Antibody variants against a Paenibacillus Knr4/Smi1-like protein

A lone tryptophan lies on a strand in the target site, among hydrophobic patches, charged helices and polar loops. The target is a Knr4/Smi1-like domain-containing protein from Paenibacillus, and the binder is an antibody Fv.

Target sequence: MSNMQIENIQKYYGIVFPHEYLEFQREAGGKAFDVIEYGDVIDWEIRFSILDDQFIENNINMVDDVNPDPRRIIPFAWSVSSGNNYFLDYRKNSESPAVLVMDHEEAMVREDAESESETPEQAQQLLEENVREIAANFNAFIACLKARSSNPVE

Starting heavy and light chains: VH: QVQLVQSGAEVKKPGSSVKVSCKASGGSFKFMIIHWVRQAPGQGLEWMGEIVIILDETDYNQRFKGRVTITADESTSTAYMELSSLRSEDTAVYYCARFSSAYDDDPRHIWGQGTLVTVSS VL: DIVMTQTPLSLSVTPGQPASISCRSSQSLLYNIYHTLLHWYLQKPGQSPQLLIYEASNRASGVPDRFSGSGSGTDFTLKISRVEAEDVGVYYCMQQLDLPLTFGQGTKLEIK

Modelled complex:
């Protein structure tokens, strides 16, 4: 990923990626992590999405139809094992986005949410159920990570 | 722009321990992954282990059988490698290094200057 | 552990002539469809290793264009189109795919 590619993505979404996220990607991009919540492994083998020329198109093709707000909730990681997606949510604090997790297998697509609803507000509420907050910001999300060893522990 | 500066040469007796330091500058230390690699005189390069600093997590080459301990101190931007139960075969130059991730298209693989550790009676 | 095998282990070259060094891995170094995690280093006498080629074929910043890398999967080649006196040292390939990180044995390049 290049500075120009990152700038293009940021312009497309109208966002600025957290500095910590960009630094972590340059040092540890490509490594797999497990996600720990309250002492339990809740997800495994997550990898950060590469910020390249395919990033936007991949989001459109893979997650936008289940994403409550695809222009402000931006995918940044996914689990190779579970298929879960992780997002930066810029809706409440554009300078310190929260981290959301989506169980992609259980997520309702926009078309179904709309067909099952009488109002746009009801459909949006169904889409909001696709995600939950796992961390208040990216730095807090790092505290949820455990690096996977090339050799199994034990 | 990142630089890794290591502590000076050491002479040690068999059975003792050595702790080599690696001070980083010109980057965000807490996000680094610091590797340790050694080179015996006239020999090739051997990876000893790594530390993912922000997670405080290490992975070691099993060939050292638990004799190596890698730590980091964020307040001084310094990583450490300690090798215990030294033998004459541990005589080598010890390097710290930082390798860019696969996602960096302008990678900077930075090596410290090396620290000679001589183990002799 | 991924075993890296370099050939030759020693190479003596007349200045201005080409040189070729082979590196073979015990398993494919392809990561994700696009990345081959094989790198080449030069260690000049008395110095730390320095990056020459990353991901099999990309020259690192500041490396002369007489150096080139090629190969994929398990077979890789470093070429020097015209050897110069400053190219003396030991060349290593390294895989960054899986821990432990492993190096080839090294190829010592000398001038005739």
């Amino acid at each position: 990923m290049s500075n120009m590619q990152i700038e293009n993505i940021q312009k497309y979404y109208g966002i600025v990626f957290p500095h910590e996220y960009l630094e972590f990607q340059r040092e540890a991009g490509g490594k797999a992590f497990d996600v720990i919540e309250y002492g339990d492994v809740i997800d495994w083998e997550i990898r950060f999405s590469i910020l390249d020329d395919q990033f936007i198109e991949n989001n459109i093709n893979m997650v936008d139809d289940v994403n409550p707000d695809p222009r402000r909730i931006i995918p940044f990681a996914w689990s190779v094992s579970s298929g879960n997606n992780y997002f930066l949510d810029y809706r409440k604090n554009s300078e310190s986005p929260a981290v959301l997790v989506m169980d992609h297998e259980e997520a309702m697509v926009r078309e179904d949410a709309e067909s099952e609803s009488e109002t746009p507000e009801q459909a949006q509420q169904l889409l909001e159920e696709n995600v939950r907050e796992i961390a208040a910001n990216f730095n807090a999300f790092i505290a949820c990570l455990k690096a996977r060893s090339s050799n199994p522990v034990e | 722009q990142v630089q890794l500066v290591q502590s000076g040469a050491e002479v040690k007796k068999p059975g003792s321990s050595v702790k080599v330091s690696c001070k980083a500058s010109g980057g965000s230390f807490k996000f680094m992954i610091i590797h340790w690699v050694r080179q015996a005189p006239g020999q090739g390069l051997e990876w000893m282990g790594e530390i993912v600093i922000i997670l405080d997590e290490t992975d070691y080459n099993q060939r050292f059988k638990g004799r190596v301990t890698i730590t980091a101190d964020e307040s001084t931007s310094t990583a450490y490698m300690e090798l215990s139960s030294l033998r004459s075969e541990d005589t080598a130059v010890y390097y710290c290094a930082r390798f860019s991730s696969a996602y960096d298209d302008d990678p900077r693989h930075i090596w410290g200057q090396g620290t000679l550790v001589t183990v002799s009676s | 552990d991924i075993v890296m095998t370099q050939t030759p282990l020693s190479l003596s070259v007349t200045p201005g002539q080409p040189a070729s060094i082979s590196c073979r891995s015990s398993q494919s170094l392809l990561y994700n469809i696009y990345h081959t995690l094989l790198h080449w280093y030069l260690q000049k006498p008395g110095q730390s290793p320095q990056l020459l080629i990353y991901e099999a074929s990309n020259r690192a910043s500041g490396v002369p264009d007489r150096f080139s890398g090629s190969g994929s999967g398990t077979d890789f080649t470093l070429k020097i189109s015209r050897v110069e006196a400053e190219d003396v040292g030991v060349y290593y390939c390294m895989q960054q795919l899986d821990l432990p990180l492993t190096f080839g044995q090294g190829t010592k390049l000398e001038i005739k």

All structures here are computer models, and each effect on binding is predicted from them rather than measured. Numbering is sequential along each chain, and antibody residues are marked heavy or light. Each round compares one mutation with the template, the best design so far.

Problem: What does heavy E57Y, in CDR-H2, do to the starting design?

Solution: Computed binding goes down. The glutamate lies against target K146, forms a salt bridge with it and hydrogen-bonds to the backbone of target A147. Tyrosine keeps a bond to that backbone but gives up the lysine, so the missing charge pair is a likely cause. Light L99 also loses a hydrogen bond to target S150. The template is unchanged.

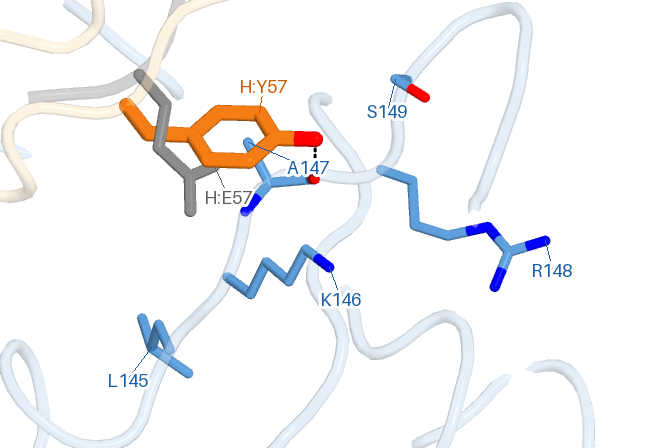
Heavy E57Y beside target K146 and A147, with the old side chain in gray, the new one in orange and target residues in blue. Only one of the repeated predictions is pictured each time, with dashes for its possible hydrogen bonds; the text goes by what most predictions agree on, which may be fewer bonds.

Problem: How does heavy S28T, in CDR-H1, fare?

Solution: Computed binding stays about level. Serine only grazes target H19 and E23, whereas threonine hydrogen-bonds to that glutamate. Elsewhere, light Y31 loses its hydrogen bond to target R47, which may offset the gain. The template keeps serine.

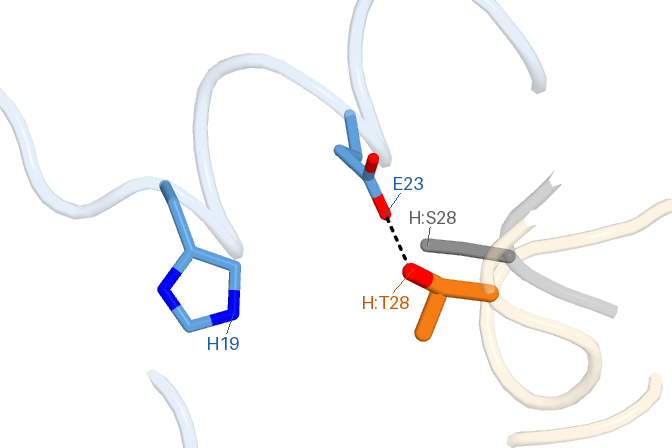
Heavy S28T with target H19 and E23.

Problem: What follows from heavy R98Y, at the base of CDR-H3?

Solution: This variant underperforms badly in silico. The arginine forms a salt bridge with target E27, on a helix, and neutral tyrosine cannot supply that positive charge. The variant has no reliably modelled pose, so blaming the lost bridge is an inference from the template. Arginine stays.

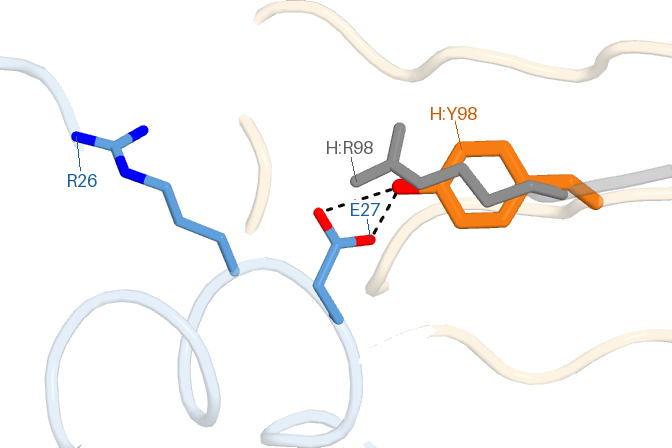
Heavy R98Y with target R26 and E27.

Problem: What happens when heavy A102S adds a hydroxyl to CDR-H3?

Solution: Computed binding goes up sharply. Alanine just brushes target G29, and serine makes similarly faint contact with target R26, which hardly explains the effect. However, the antibody shifts on the target. Heavy I33 now meets target E27, heavy V52 rests against target K31, and heavy D59 gains a hydrogen bond to target S150, while heavy S101 loses contacts with target Q25, R26 and E27. The benefit probably comes from this new seating as a whole. The mutation joins the template.

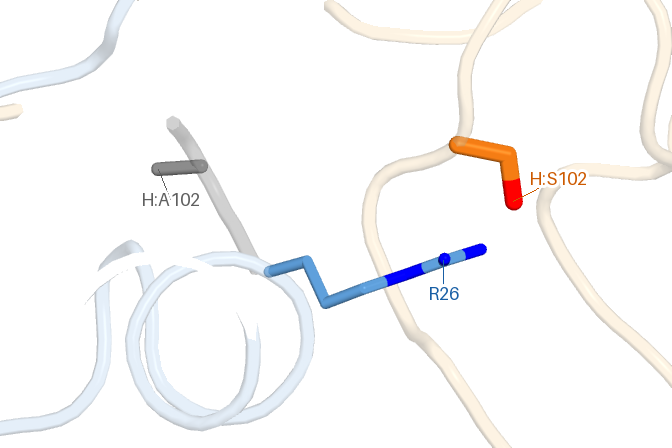
Heavy A102S near target R26, with the old binder laid onto the new pose.

Problem: How does heavy S100R, in the same loop, compare with the new template?

Solution: The two are about even in silico. Serine sits against target E27. Arginine makes a salt bridge with it, but also brings its positive charge close to target R26, so attraction and repulsion may cancel. The mutation is not carried forward.

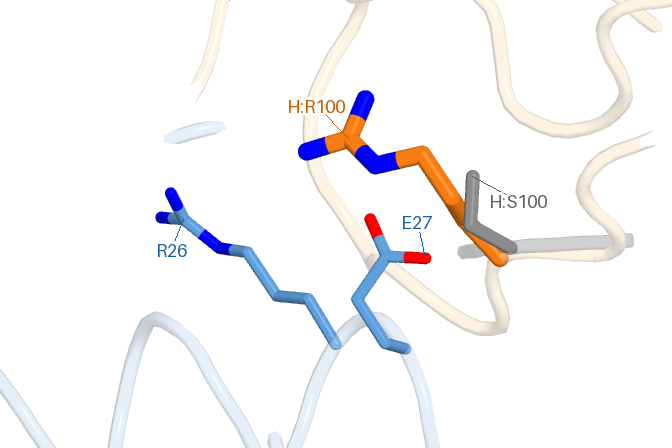
Heavy S100R with target R26 and E27.

Problem: What is the effect of heavy V52E, in CDR-H2?

Solution: It is predicted to diminish binding greatly. Valine rests on target K31, and glutamate forms a salt bridge with that lysine instead. The pose moves, heavy I33 leaves target E27, and heavy D59 loses contacts with target S149 and S150. Since heavy E50 already pairs with the lysine, a second acid may crowd negative charge into a spot better suited to a nonpolar group. Valine stays.

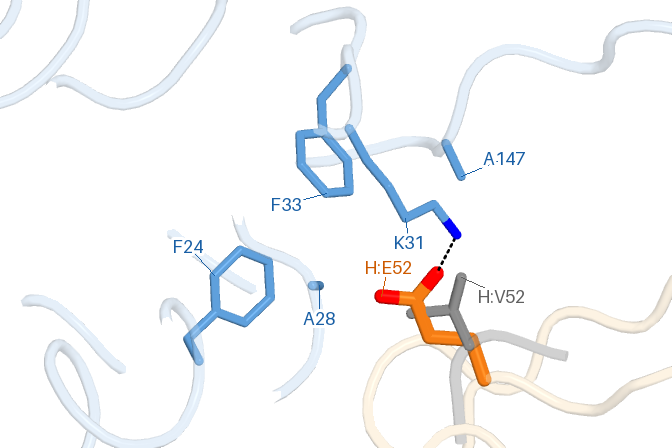
Heavy V52E with target F24, A28, K31 and F33.

Problem: Where does heavy P107Y, in CDR-H3, leave the design?

Solution: It outperforms the template in silico. Proline has no consistent contact with the target, while tyrosine reaches target R26, and heavy S100 gains a hydrogen bond to target E27. An aromatic ring offers a broad surface for an arginine to lie against, which plausibly helps, though removing proline may also relax the loop. The template takes on this mutation.

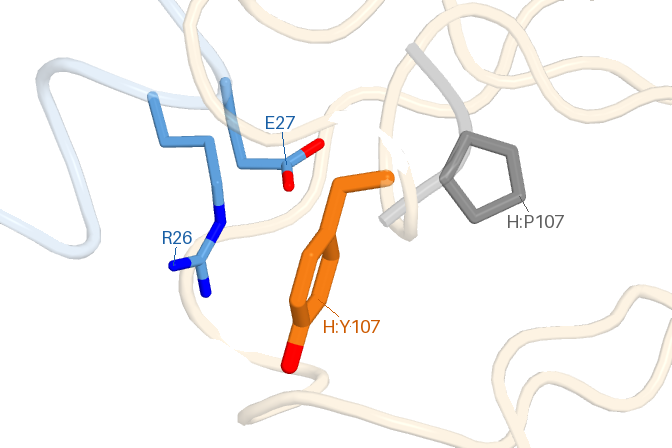
Heavy P107Y near target R26 and E27, with the old binder superimposed on the new pose.

Problem: What comes of heavy Y103N, in the middle of CDR-H3?

Solution: Predicted binding hardly moves. The tyrosine touches target N3, I6, Q25, R26 and L51, and its backbone hydrogen-bonds to the first of these. Asparagine instead touches target S2 and hydrogen-bonds to target Q5. The region near the target's N-terminus seems to accept either a large ring or a small polar group. Tyrosine is retained.

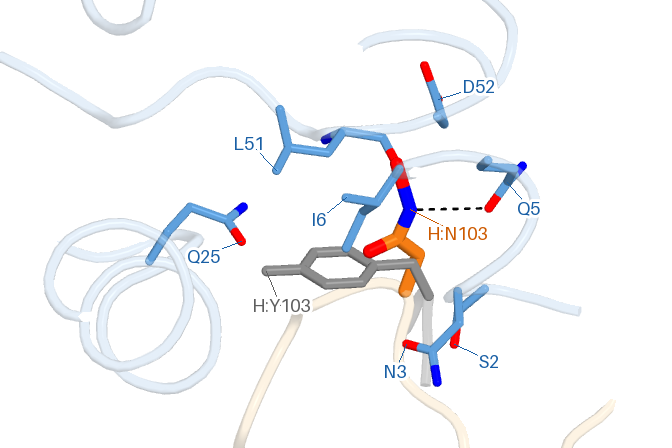
Heavy Y103N with target S2, N3, Q5, I6 and L51.

Problem: How does heavy E57S, in CDR-H2, turn out?

Solution: The variant underperforms in silico. Serine makes only glancing contact with target A147, losing both the hydrogen bond to its backbone and the salt bridge to target K146. A large and a small neutral replacement have now both fallen short, which suggests that the negative charge matters here. The template keeps glutamate.

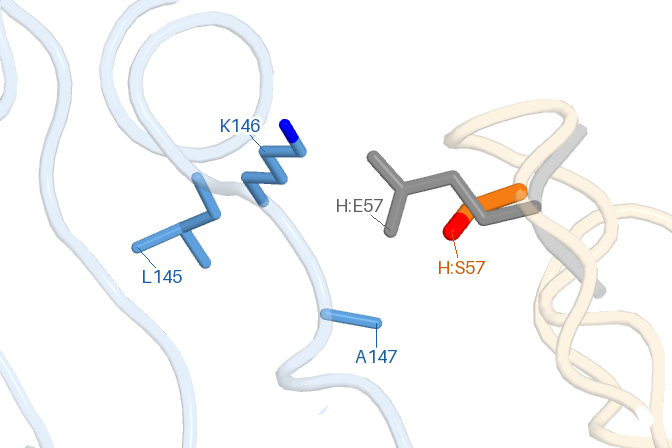
Heavy E57S with target L145, K146 and A147.

Problem: What does heavy E50S, at the start of CDR-H2, do?

Solution: Computed binding goes down steeply. The glutamate forms a salt bridge with target K31, which short, uncharged serine cannot replace. No dependable pose emerges for the variant, so its contacts are unknown, but that bridge probably helps anchor the antibody. The mutation is set aside.

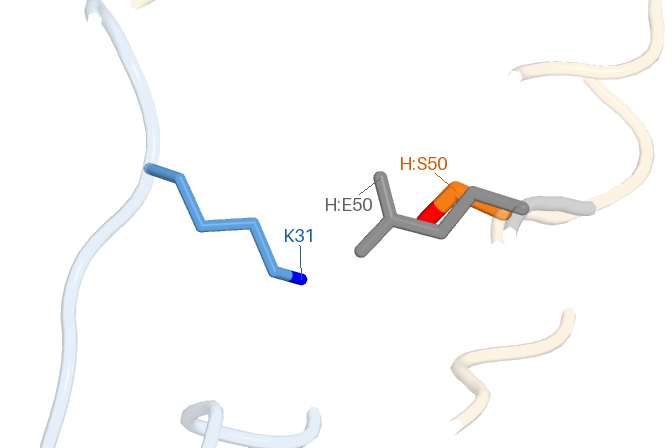
Heavy E50S with target K31.

Problem: What happens when heavy F31W enlarges a ring in CDR-H1?

Solution: It roughly ties with the template in silico. Both rings lie against target E20, E23 and F24. Tryptophan also reaches target I142, but heavy I54 loses that same contact and heavy L55 loses target L145. Hydrophobic contact appears to be redistributed with little net gain, and phenylalanine stays.

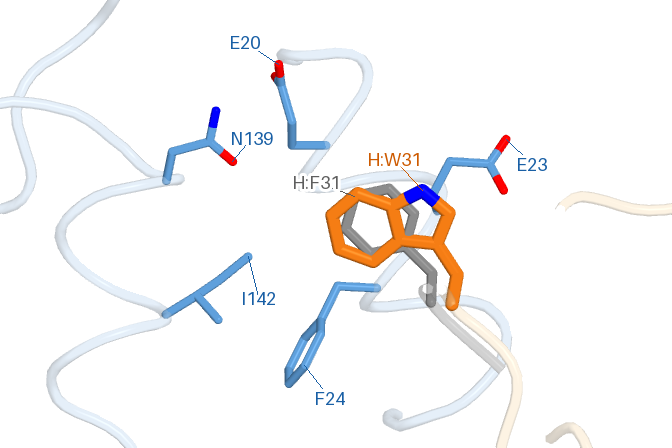
Heavy F31W with target E20, E23, F24 and I142.

Problem: How does the design respond to heavy I33T, also in CDR-H1?

Solution: The mutation is predicted to diminish binding severely. Isoleucine fits against target E27, A28 and K31, two of which form salt bridges with the antibody. Threonine is smaller and more polar and may fill this space poorly, although its pose is too uncertain to show that. Isoleucine remains.

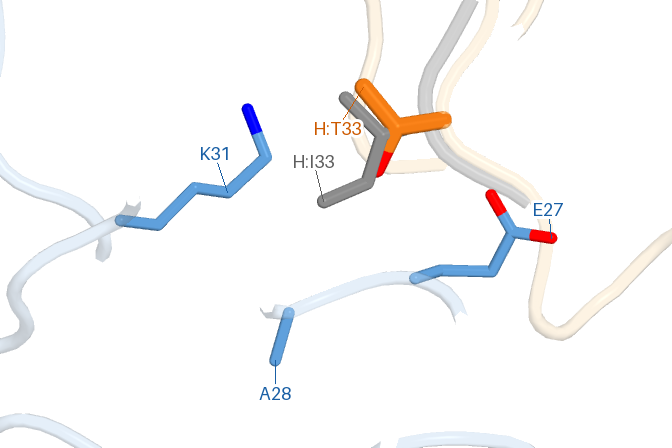
Heavy I33T with target E27, A28 and K31.

Problem: What is the result of heavy S100T, in CDR-H3?

Solution: Computed binding is essentially unchanged. In the current template, serine touches target R26 and hydrogen-bonds to target E27. Threonine keeps the first contact and loses the second, while the backbone of heavy I33 picks up a bond to that glutamate. Together with the arginine round, this suggests a tolerant position. Serine is kept.

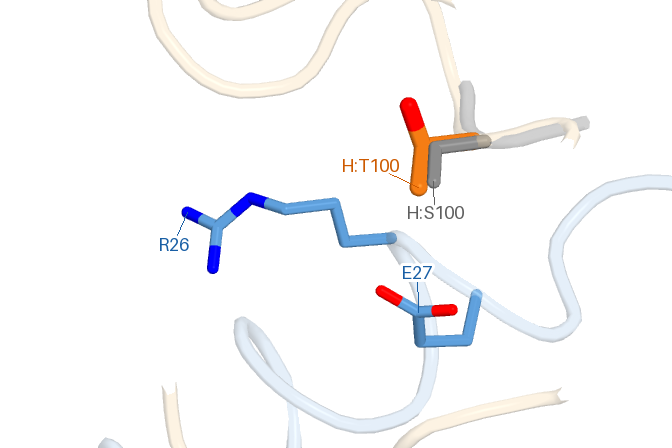
Heavy S100T with target R26 and E27.

Problem: How does light N32D, in CDR-L1, compare with the template?

Solution: It is predicted to boost binding. Asparagine and aspartate are similar in shape, and both rest against target W78. The contacts change nearby: the backbone of light Y31 gains a hydrogen bond to target R47, which loses its hydrogen bond to light L97 and its salt bridge to light D98. Light D98 is also no longer close to the like charge of target E45. Relief of that repulsion may help, but these mixed changes give no clear explanation. The mutation enters the template.

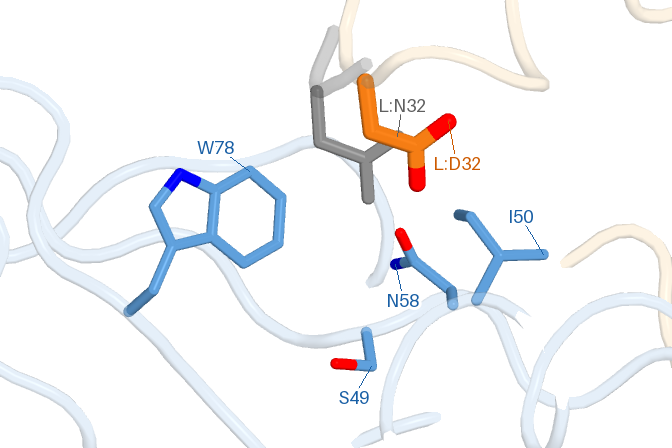
Light N32D with target I50, N58 and W78.

The best design of the series carries heavy A102S, heavy P107Y and light N32D. It far outperforms the starting design in silico, and its interface is modelled with confidence.

Final heavy and light chains: VH: QVQLVQSGAEVKKPGSSVKVSCKASGGSFKFMIIHWVRQAPGQGLEWMGEIVIILDETDYNQRFKGRVTITADESTSTAYMELSSLRSEDTAVYYCARFSSSYDDDYRHIWGQGTLVTVSS VL: DIVMTQTPLSLSVTPGQPASISCRSSQSLLYDIYHTLLHWYLQKPGQSPQLLIYEASNRASGVPDRFSGSGSGTDFTLKISRVEAEDVGVYYCMQQLDLPLTFGQGTKLEIK

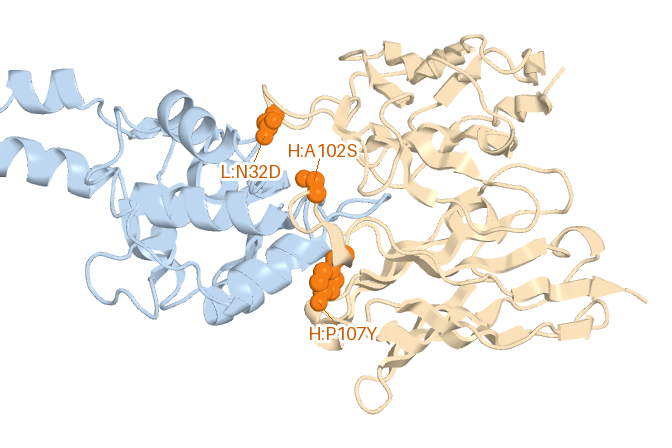
The whole final complex, with the target in pale blue, the binder in pale orange and the side chains that differ from the start as orange spheres.

The predictions favor a binder that answers three target charges: heavy E50 for target K31, heavy R98 for target E27, and heavy E57 for target K146, with the first two the costliest to replace. Around target K31 they favor branched nonpolar side chains, as in heavy I33 and V52. Heavy F31, I54 and L55 cover the hydrophobic surface of target F24, F33, I142 and L145, where a larger ring at heavy 31 brings no predicted advantage.

They also favor serine at heavy 102, apparently for its effect on the pose, tyrosine at heavy 107 against target R26, and aspartate at light 32 beside target W78. Heavy 28, 100 and 103 tolerate the replacements tried. The changes to avoid, by these predictions, are neutralizing any of the three salt bridges, putting a smaller polar residue at heavy 33, and adding an acid at heavy 52, even though it forms a salt bridge of its own.